# Reading a Helical Minibinder Against a DUF4468 Domain

A phenylalanine sits on an exposed loop of this target, an oily aromatic ring among mostly small and polar neighbors. The target is a DUF4468 domain-containing protein from Aeromonas, and the binder is a 63-residue minibinder that meets it with two helices. Every structure and every effect on binding described here comes from a prediction model, not from a laboratory measurement; whether any design really binds is unknown.

Target sequence: MNIKYLMTQTMLVSAVSLFISGCAVGPDLTTISSSDIKPVTYDYSIPGASKEQLFKRARDHFATVYGDSRSVIRVEDEKEGLILGKGAVDWNLATGSPVIPYMSCVASYNIRFLAKDAKARLQIELIEGAPAFSQCSGWPLPTITAYKEILASFDGTSEGVKTALNGLGEESTFKDF

Starting binder sequence: NHLTEEEKEEIYKTIKRNTKMLKKALEAYDEADEEEKEHIGNLIDIISVAILTKIEALEADEQ

A model of the two together, with the target as the first chain:
């Protein structure tokens, strides 16, 4: 390969990289697709706890965490150990404007919780479409960056449930007098 | 499914917030240079769609 041609190729690649970097400095508004939405599953092992104990610990925890107007617990089936509900999580849409640099968006998600003797499962899945009370209700899907942060928030939700299932949640402190 | 009264109240609060943001963006648009007008124009479009979707949700609940 000619050194002049190789040097020209290198300069072209470097120049294109510089132009792309300069032109692409704005916020990355690339959204996830609908097919990127997958349920996230968390499994818990709590030896020595009955289904009924785990259900009550989870129910009390969810009543504490999902007590606001943006959330709802739809089903509490003690016989089956099943809880179904809907939560909300905030994310920011970068606008690229110094006047209003961010809009506070909301995404809704489904929760499904099932207790069995000595074990439980929590499943969380984003609901496509911004709820109408989101500042970004015409923006149906989060950005790729925001979705990663939402998934990290689900991990935090799971840790709160784990603590509650082990009898160490905020609700247990209330009852311990 | 129908909107609860709490959901309607949150939607009305957010319409008010979006309307204030729209007013700010419109005022900034008038004073912006050509490049900034493009960015603020996109922001105006986003806010306008957000308001419209909320009005449509409230109207659909009344049907």
């Amino acid at each position: 390969m000619n050194i002049k041609y190789l040097m020209t190729q290198t300069m072209l690649v470097s120049a294109v990289s510089l132009f792309i970097s300069g032109c692409a400095v704005g916020p990355d508004l690339t959204t996830i697709s609908s097919s990127d939405i997958k349920p996230v599953t968390y499994d818990y092992s709590i030896p020595g706890a009955s289904k009924e104990q785990l259900f009550k610990r989870a129910r009390d925890h969810f009543a504490t965490v999902y007590g606001d107007s943006r959330s709802v617990i739809r089903v509490e089936d003690e016989k089956e150990g099943l809880i179904l509900g809907k939560g909300a999580v905030d994310w920011n849409l970068a606008t690229g404007s110094p006047v209003i640099p961010y809009m506070s968006c909301v995404a809704s998600y489904n929760i499904r919780f099932l207790a069995k003797d000595a074990k439980a499962r929590l499943q969380i899945e984003l609901i496509e479409g911004a709820p109408a009370f989101s500042q970004c209700s015409g923006w149906p899907l989060p950005t790729i960056t925001a979705y990663k942060e939402i998934l990290a928030s689900f991990d935090g939700t799971s840790e709160g449930v784990k603590t509650a299932l082990n009898g160490l949640g905020e609700e247990s402190t209330f009852k311990d007098f | 499914n129908h909107l609860t009264e709490e959901e309607k109240e949150e939607i009305y609060k957010t319409i008010k917030r979006n309307t204030k943001m729209l007013k700010k963006a419109l005022e900034a648009y008038d004073e912006a240079d050509e490049e900034e007008k493009e960015h603020i124009g996109n922001l105006i479009d986003i806010i306008s769609v957000a308001i419209l979707t909320k009005i449509e949700a409230l109207e659909a609940d009344e049907q």

That ring is the target's Phe133. Its loop runs from Ala132 to Trp139, a second loop runs from Thr95 to Ile100, and Met103 lies on a strand. In the starting model, helix 1 of the binder lies along Phe133 and helix 2 reaches Ser137. Each question below changes the parent sequence, meaning the best design so far.

## The loop from Ala132 to Trp139

Q: In K54L, a replacement on helix 2, the binder's Lys54 gives way to leucine. Lys54 touches the target's Ala132 and hydrogen-bonds to Ser137 and to the backbone of Ser134. Would you keep the K54L variant or drop it?

A: Drop it; binding is predicted to suffer. The model finds no reliable placement for the variant, so there are no new contacts to read. A likely reason is that leucine cannot form the hydrogen bonds lysine makes to this polar stretch.

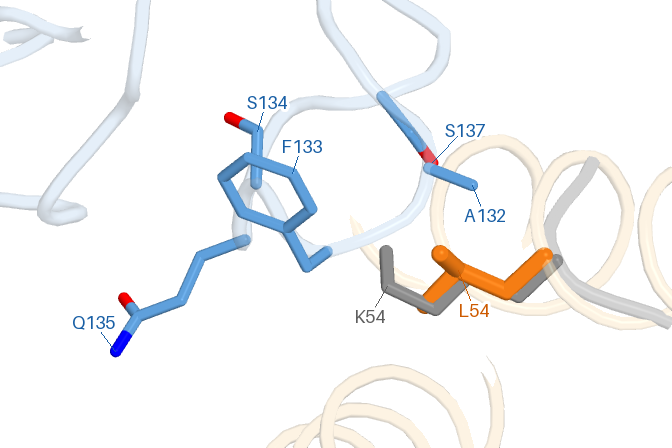
Close-up of K54L laid onto the earlier design's pose, with the old side chain gray, the new one orange and the target's Ala132, Phe133, Ser134, Gln135 and Ser137 blue. Each close-up shows one of several predicted models, with close polar atoms joined by dashes; only those that persist from model to model count as bonds in the text.

Q: N18Y changes helix 1, where the binder's Asn18 hydrogen-bonds through its side chain to the backbone of the target's Gln135. Would the N18Y variant be preferred over the parent sequence for engaging the target?

A: No, the parent sequence is predicted to bind better. Again the model does not settle on a trustworthy pose. Tyrosine can also hydrogen-bond, so lost polarity is a weak explanation; its much larger side chain is the likelier problem.

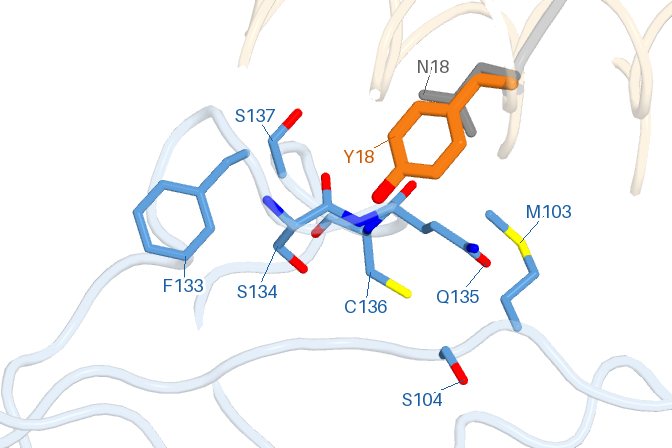
Close-up of N18Y laid onto the earlier design's pose, near the target's Phe133, Ser134, Gln135 and Cys136.

Q: A50H places histidine on helix 2, where the binder's Ala50 hydrogen-bonds to the target's Ser137 through its own backbone. Should A50H be prioritized when choosing which binders to make?

A: No, deprioritize it; binding is expected to fall. The variant's pose is too uncertain to show what His50 would touch. Since alanine's side chain makes no hydrogen bond here, the likelier cause is the added bulk of histidine.

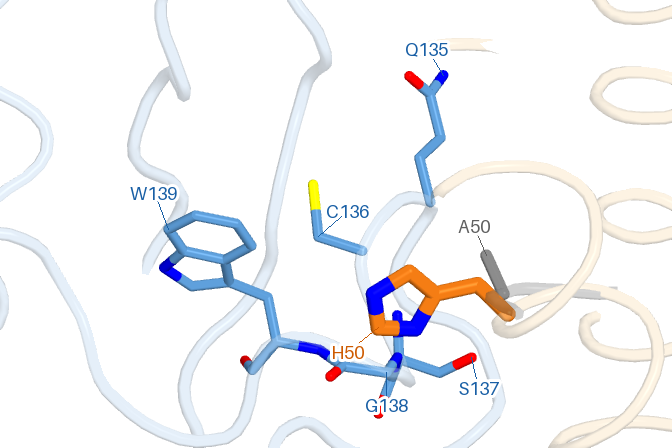
Close-up of A50H laid onto the earlier design's pose, with the target's Gln135, Cys136, Ser137, Gly138 and Trp139.

Q: One variant combines I11F, N18H, L43Y and A50K. In the parent sequence, Ile11 touches the target's Ala132 and Phe133, Asn18 bonds to the backbone of Gln135, Leu43 meets Thr95 and Ile100, and Ala50 makes its backbone bond to Ser137. Keep this variant or drop it?

A: Drop it; the model expects weaker binding. No dependable pose comes back, and four changes made together cannot be separated. Each puts in a larger side chain, so crowding is a reasonable inference for the group, not a verdict on any one member.

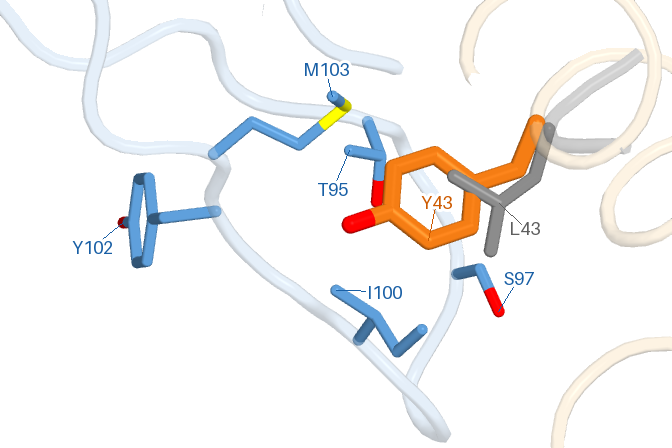
Close-up of L43Y, one of the four replacements, laid onto the earlier design's pose beside the target's Thr95, Ser97, Ile100, Tyr102 and Met103.

## The loop from Thr95 to Ile100

Q: A28F puts an aromatic ring near the end of helix 1, where the binder's Ala28 rests against the target's Val99. Would the A28F variant be preferred over the parent sequence?

A: No, the parent sequence is the predicted better binder. The variant's contacts cannot be read with confidence. Phenylalanine is as nonpolar as this spot could ask for, so size is the more plausible objection.

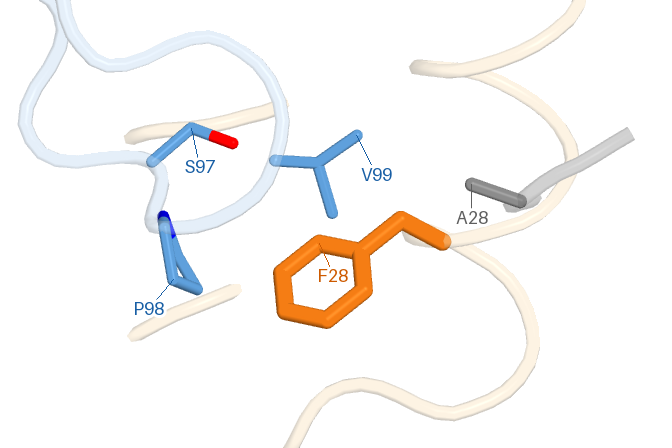
Close-up of A28F with the target's Ser97, Pro98 and Val99.

Q: L43A shortens a side chain on helix 2, where the binder's Leu43 touches the target's Thr95 and Ile100. Should L43A be prioritized?

A: Yes, prioritize it; predicted binding rises. Ala43 keeps Thr95 but gives up Ile100, and the whole pose shifts. Glu7 and Glu10 now meet Ala132, and Asn18 bonds to Gln135, while Ile11 loses Phe133, Thr14 loses Gln135 and Ile47 loses Met103. The smaller residue may simply let the helix sit differently. Ala43 joins the parent sequence.

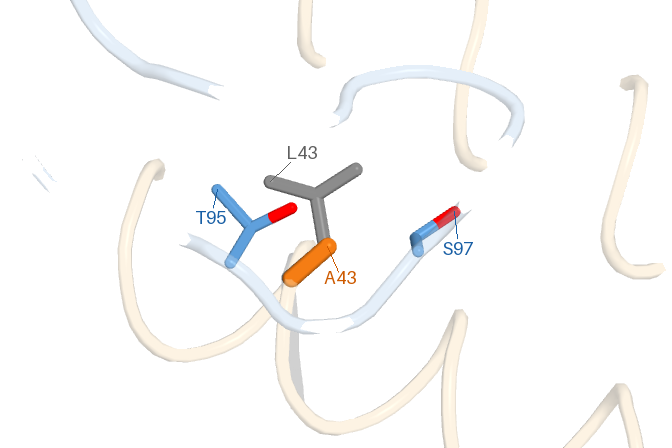
Close-up of L43A, with the old binder laid onto the new pose, beside the target's Thr95 and Ser97.

Q: The next variant carries T14V, I15L, A25D and H39G. The binder's Thr14 touches the target's Phe133, Ile15 has no steady contact, Ala25 only grazes Ile100, and His39 skims Thr95, Gly96 and Ser97. Keep it or drop it?

A: Keep it; binding is predicted to improve. Val14 now meets Phe133, Ser134 and Gln135, and Asp25 hydrogen-bonds to Ser97 while touching Ile100. Leu15 still has no steady contact, and Gly39 stays marginal. Elsewhere, Ile40 reaches Pro98 and Asn42 bonds to the backbone of Thr95, while Lys24 and Ala28 lose Val99 and Lys54 loses Gln135. Asp25's new polar partner may help, but this variant alone cannot divide the credit. All four replacements carry forward.

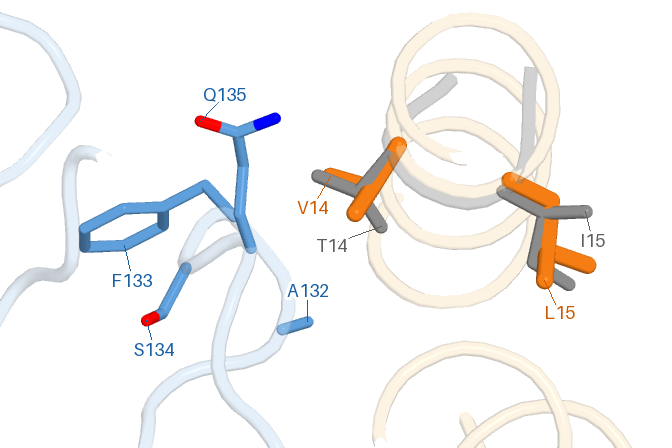
Close-up of T14V and I15L with the target's Ala132, Phe133, Ser134 and Gln135.

## Where the helices meet both loops

Q: This variant joins E10L, R17N, E38L and A50Y. The binder's Glu10 touches the target's Ala132 and Phe133, Arg17 lies against Gln135, Glu38 has no steady contact, and Ala50 sits lightly among Met103, Gln135, Ser137, Gly138 and Trp139. Would it be preferred over the parent sequence?

A: No, the parent sequence is predicted to bind far better. The model gives no firm pose, so the damage cannot be assigned. Tyrosine's bulk at position 50 is one suspect, in line with the A50H result.

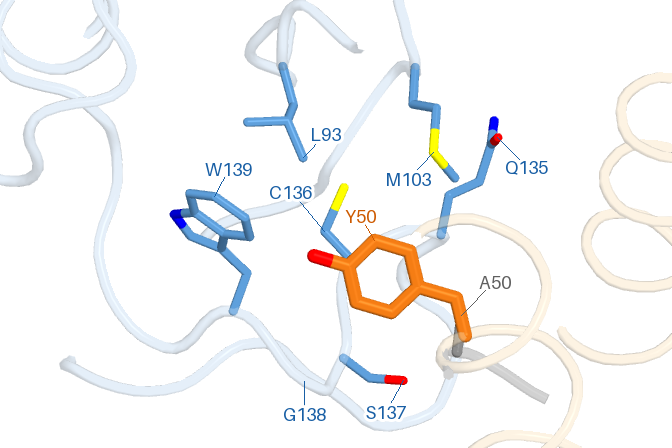
Close-up of A50Y, one of the four replacements, with the target's Met103, Gln135, Ser137, Gly138 and Trp139.

Q: E36D trims one acidic side chain to a shorter one on helix 2, where the binder's Glu36 touches the target's Pro98. Should E36D be prioritized?

A: No, deprioritize it; binding is expected to fall. Asp36 still meets Pro98, but Glu7 loses Ala132, Val14 loses Ser134, and Asn18 loses its bond to the backbone of Gln135. Charge is unchanged, so the shorter reach may matter, though the contacts do not show how.

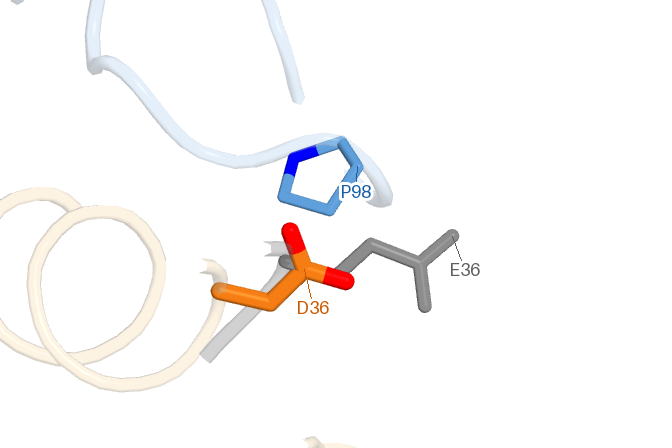
Close-up of E36D beside the target's Pro98.

Q: G39H changes a helix 2 position where the binder's Gly39 just grazes the target's Thr95, Gly96 and Ser97. Would you keep the G39H variant or drop it?

A: Drop it; predicted binding suffers. His39 still only grazes those residues, adding Val25 of the target, and Asn42 loses its bond to the backbone of Thr95. The larger side chain may disturb this close approach. Because this undoes H39G alone, it also suggests that glycine contributed to the earlier gain.

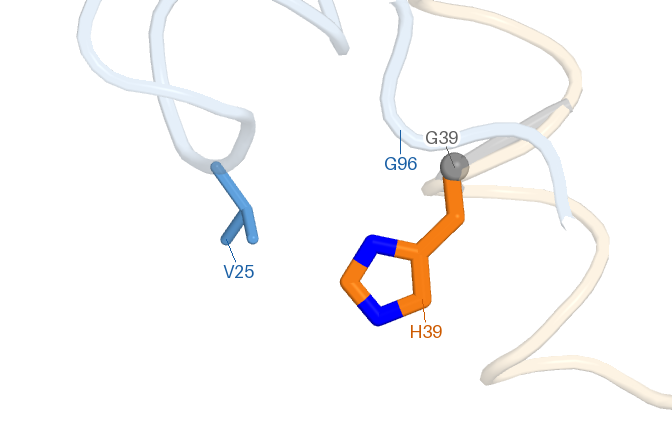
Close-up of G39H, with the old binder laid onto the new pose, near the target's Val25 and Gly96.

Q: E38M, G39I, I40A and A43L arrive together. The binder's Glu38 has no steady contact, Gly39 grazes the target's Thr95, Gly96 and Ser97, Ile40 touches Pro98, and Ala43 touches Thr95. Would this variant be preferred over the parent sequence?

A: No, the parent sequence is predicted to be much the better binder. Without a credible pose, no single replacement can be blamed. Bulk returns at positions 39 and 43, where smaller residues were favored, and that may contribute.

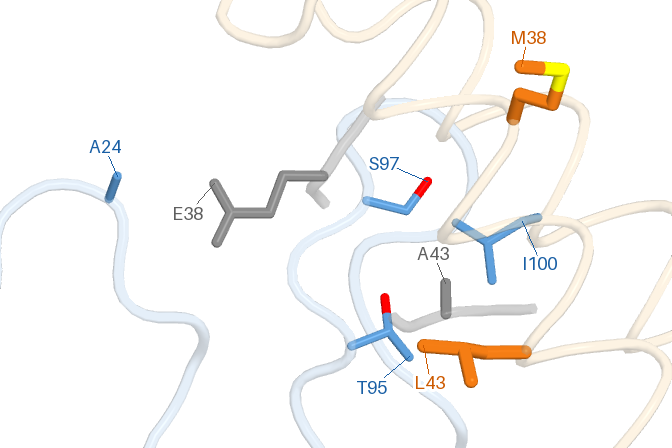
Close-up of A43L and E38M laid onto the earlier design's pose, with the target's Ala24, Thr95, Ser97 and Ile100.

## The pocket around Met103 and Trp139

Q: Another variant combines G39Y, A43L, I46Q and T53L. The binder's Gly39 grazes the target's Thr95, Gly96 and Ser97, Ala43 touches Thr95, Ile46 meets Leu29, Thr95 and Trp139, and Thr53 touches Ser137 and Gly138. Should it be prioritized?

A: No, deprioritize it; binding is predicted to fall sharply. The new contacts remain unresolved. Glutamine puts a polar group where isoleucine faces Leu29 and Trp139, a plausible mismatch, but the other three changes may share the cost.

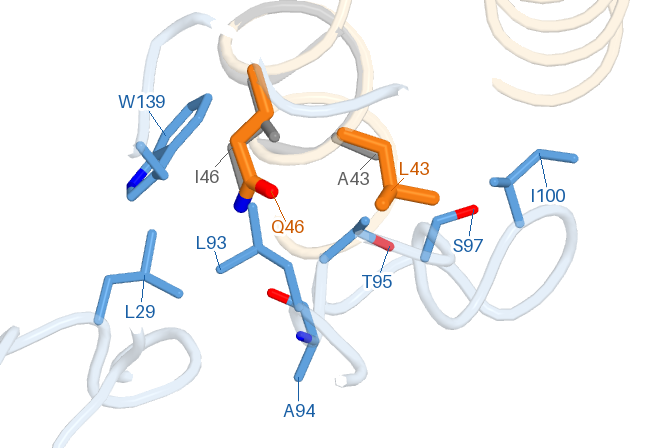
Close-up of I46Q and A43L laid onto the earlier design's pose, with the target's Leu29, Leu93, Thr95, Ile100 and Trp139.

Q: M21S replaces a long nonpolar side chain on helix 1, where the binder's Met21 touches the target's Ile100 and Met103. Would you keep the M21S variant or drop it?

A: Drop it; binding is predicted to suffer badly. Ser21 still reaches Ile100 but not Met103, while Val14 loses Ser134 and Asn18 loses Gln135. Serine is small and polar, a poor substitute between two nonpolar target residues.

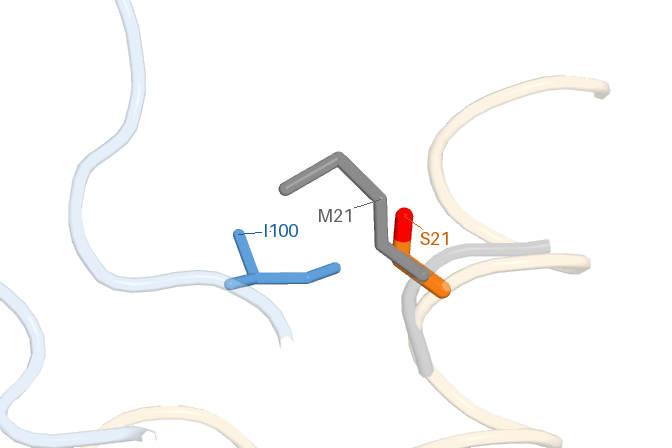
Close-up of M21S, with the old binder laid onto the new pose, beside the target's Ile100.

Q: I46F swaps one nonpolar residue for a larger aromatic one on helix 2, where the binder's Ile46 meets the target's Leu29, Thr95 and Trp139. Would the I46F variant be preferred over the parent sequence?

A: No, the parent sequence is predicted to bind better. Phe46 keeps all three contacts and adds Leu93; Ile40 gains Ser97, and the backbone of Ala50 bonds to Ser137. Against that, Glu7 loses Ala132, Val14 loses Ser134 and Asn18 loses Gln135. The contacts do not clearly explain the result, though phenylalanine may be too large here.

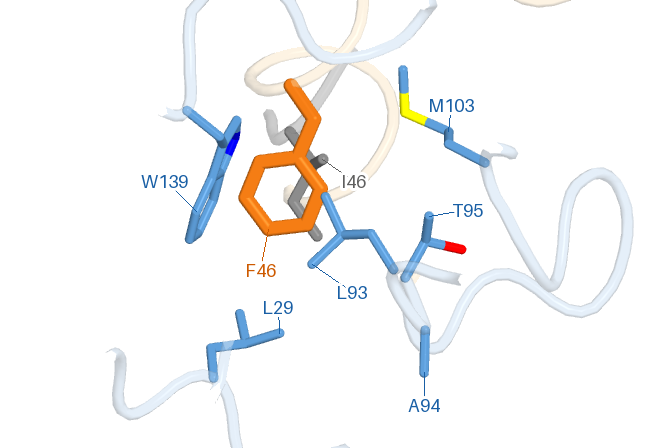
Close-up of I46F with the target's Leu29, Leu93, Thr95, Met103 and Trp139.

## Phe133 and the edges of the site

Q: E10L swaps a charged side chain for a nonpolar one on helix 1, where the binder's Glu10 touches the target's Ala132 and Phe133. Should E10L be prioritized?

A: Yes, prioritize it; binding is predicted to rise. Leu10 keeps Phe133 but not Ala132. Ile11 also meets Phe133, and Ile46 gains Leu93 and Met103. Glu7, Val14 and Asn18 lose the same contacts as in I46F, so those losses alone do not forecast an outcome. A nonpolar side chain plausibly suits Phe133 better than a charged one. Leu10 joins the parent sequence.

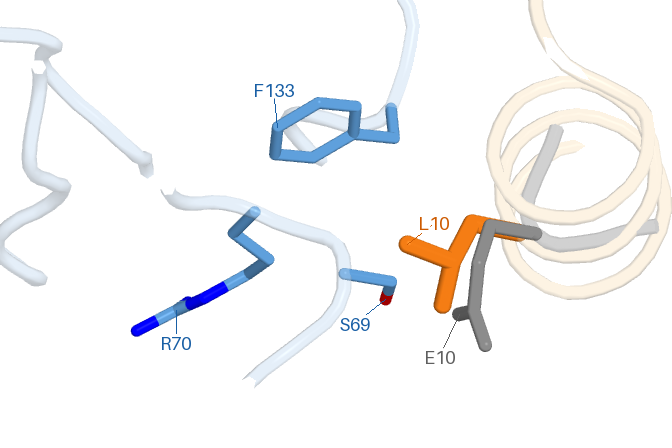
Close-up of E10L, with the old binder laid onto the new pose, beside the target's Ser69, Arg70 and Phe133.

Q: This variant makes D25A, G39Y, A50N and T53H together. The binder's Asp25 bonds to the target's Ser97 and touches Ile100, Gly39 grazes Thr95, Gly96 and Ser97, Ala50 touches Cys136 and makes a backbone bond to Ser137, and Thr53 touches Ser137, bonding to it and to its backbone. Keep it or drop it?

A: Drop it; the model expects far weaker binding. It offers no pose firm enough to interpret. Losing the charged Asp25 and adding bulk at 39, 50 and 53 could each hurt, and the data cannot rank them.

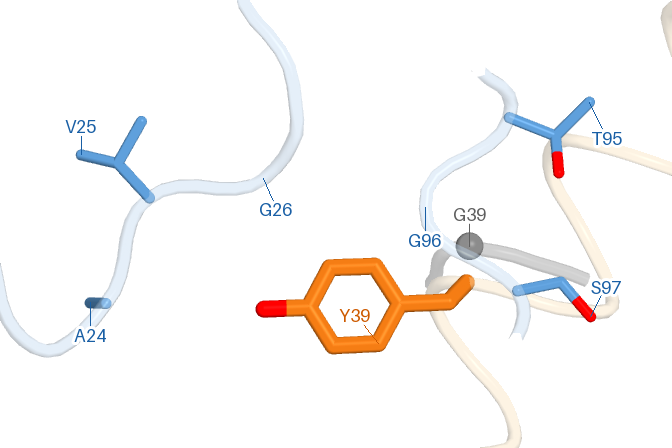
Close-up of G39Y, one of the four replacements, with the target's Val25, Thr95, Gly96 and Ser97.

## What this target wants from a binder

The best design overall is the E10L variant, which also carries T14V, I15L, A25D, H39G and L43A. It is predicted to bind far better than the starting sequence, with a confident modelled interface.

Final binder sequence: NHLTEEEKELIYKVLKRNTKMLKKDLEAYDEADEEEKEGIGNAIDIISVAILTKIEALEADEQ

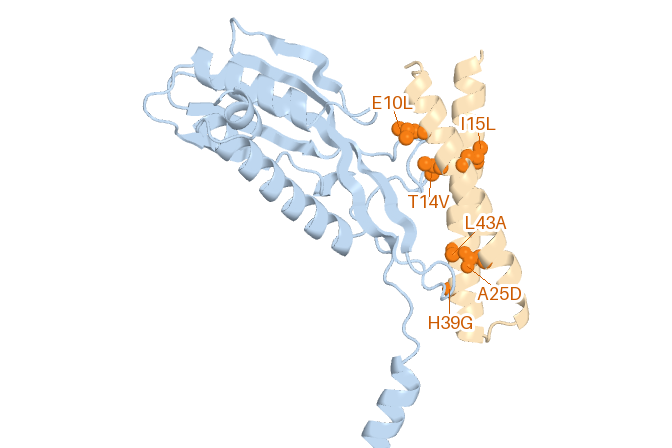
The whole final complex, with the target pale blue, the binder pale orange and the side chains that differ from the start shown as orange spheres.

The predictions favor nonpolar side chains facing the target's nonpolar patches: leucine at binder position 10 against Phe133, methionine at 21 against Ile100 and Met103, and isoleucine at 46 near Leu93, Met103 and Trp139. Serine at 21 is strongly disfavored. Even phenylalanine at 46 does worse, so extra contact area is no guarantee.

Near Thr95 to Val99, they favor small residues: alanine at 28 and 43, and glycine at 39. Aspartate at 25 gains a bond to Ser97, but it was only ever changed alongside other positions, so its own value is unproven. Glutamate at 36 is preferred to aspartate.

Along the 132–139 loop, they favor keeping Asn18 and Lys54 for their hydrogen bonds and a small Ala50 beside Ser137. Thr53 also bonds there, but it was replaced only in groups, so its importance is a reasonable guess.

What to avoid, then, is bulk where the helices pass close to the loops, and polarity where the target is oily.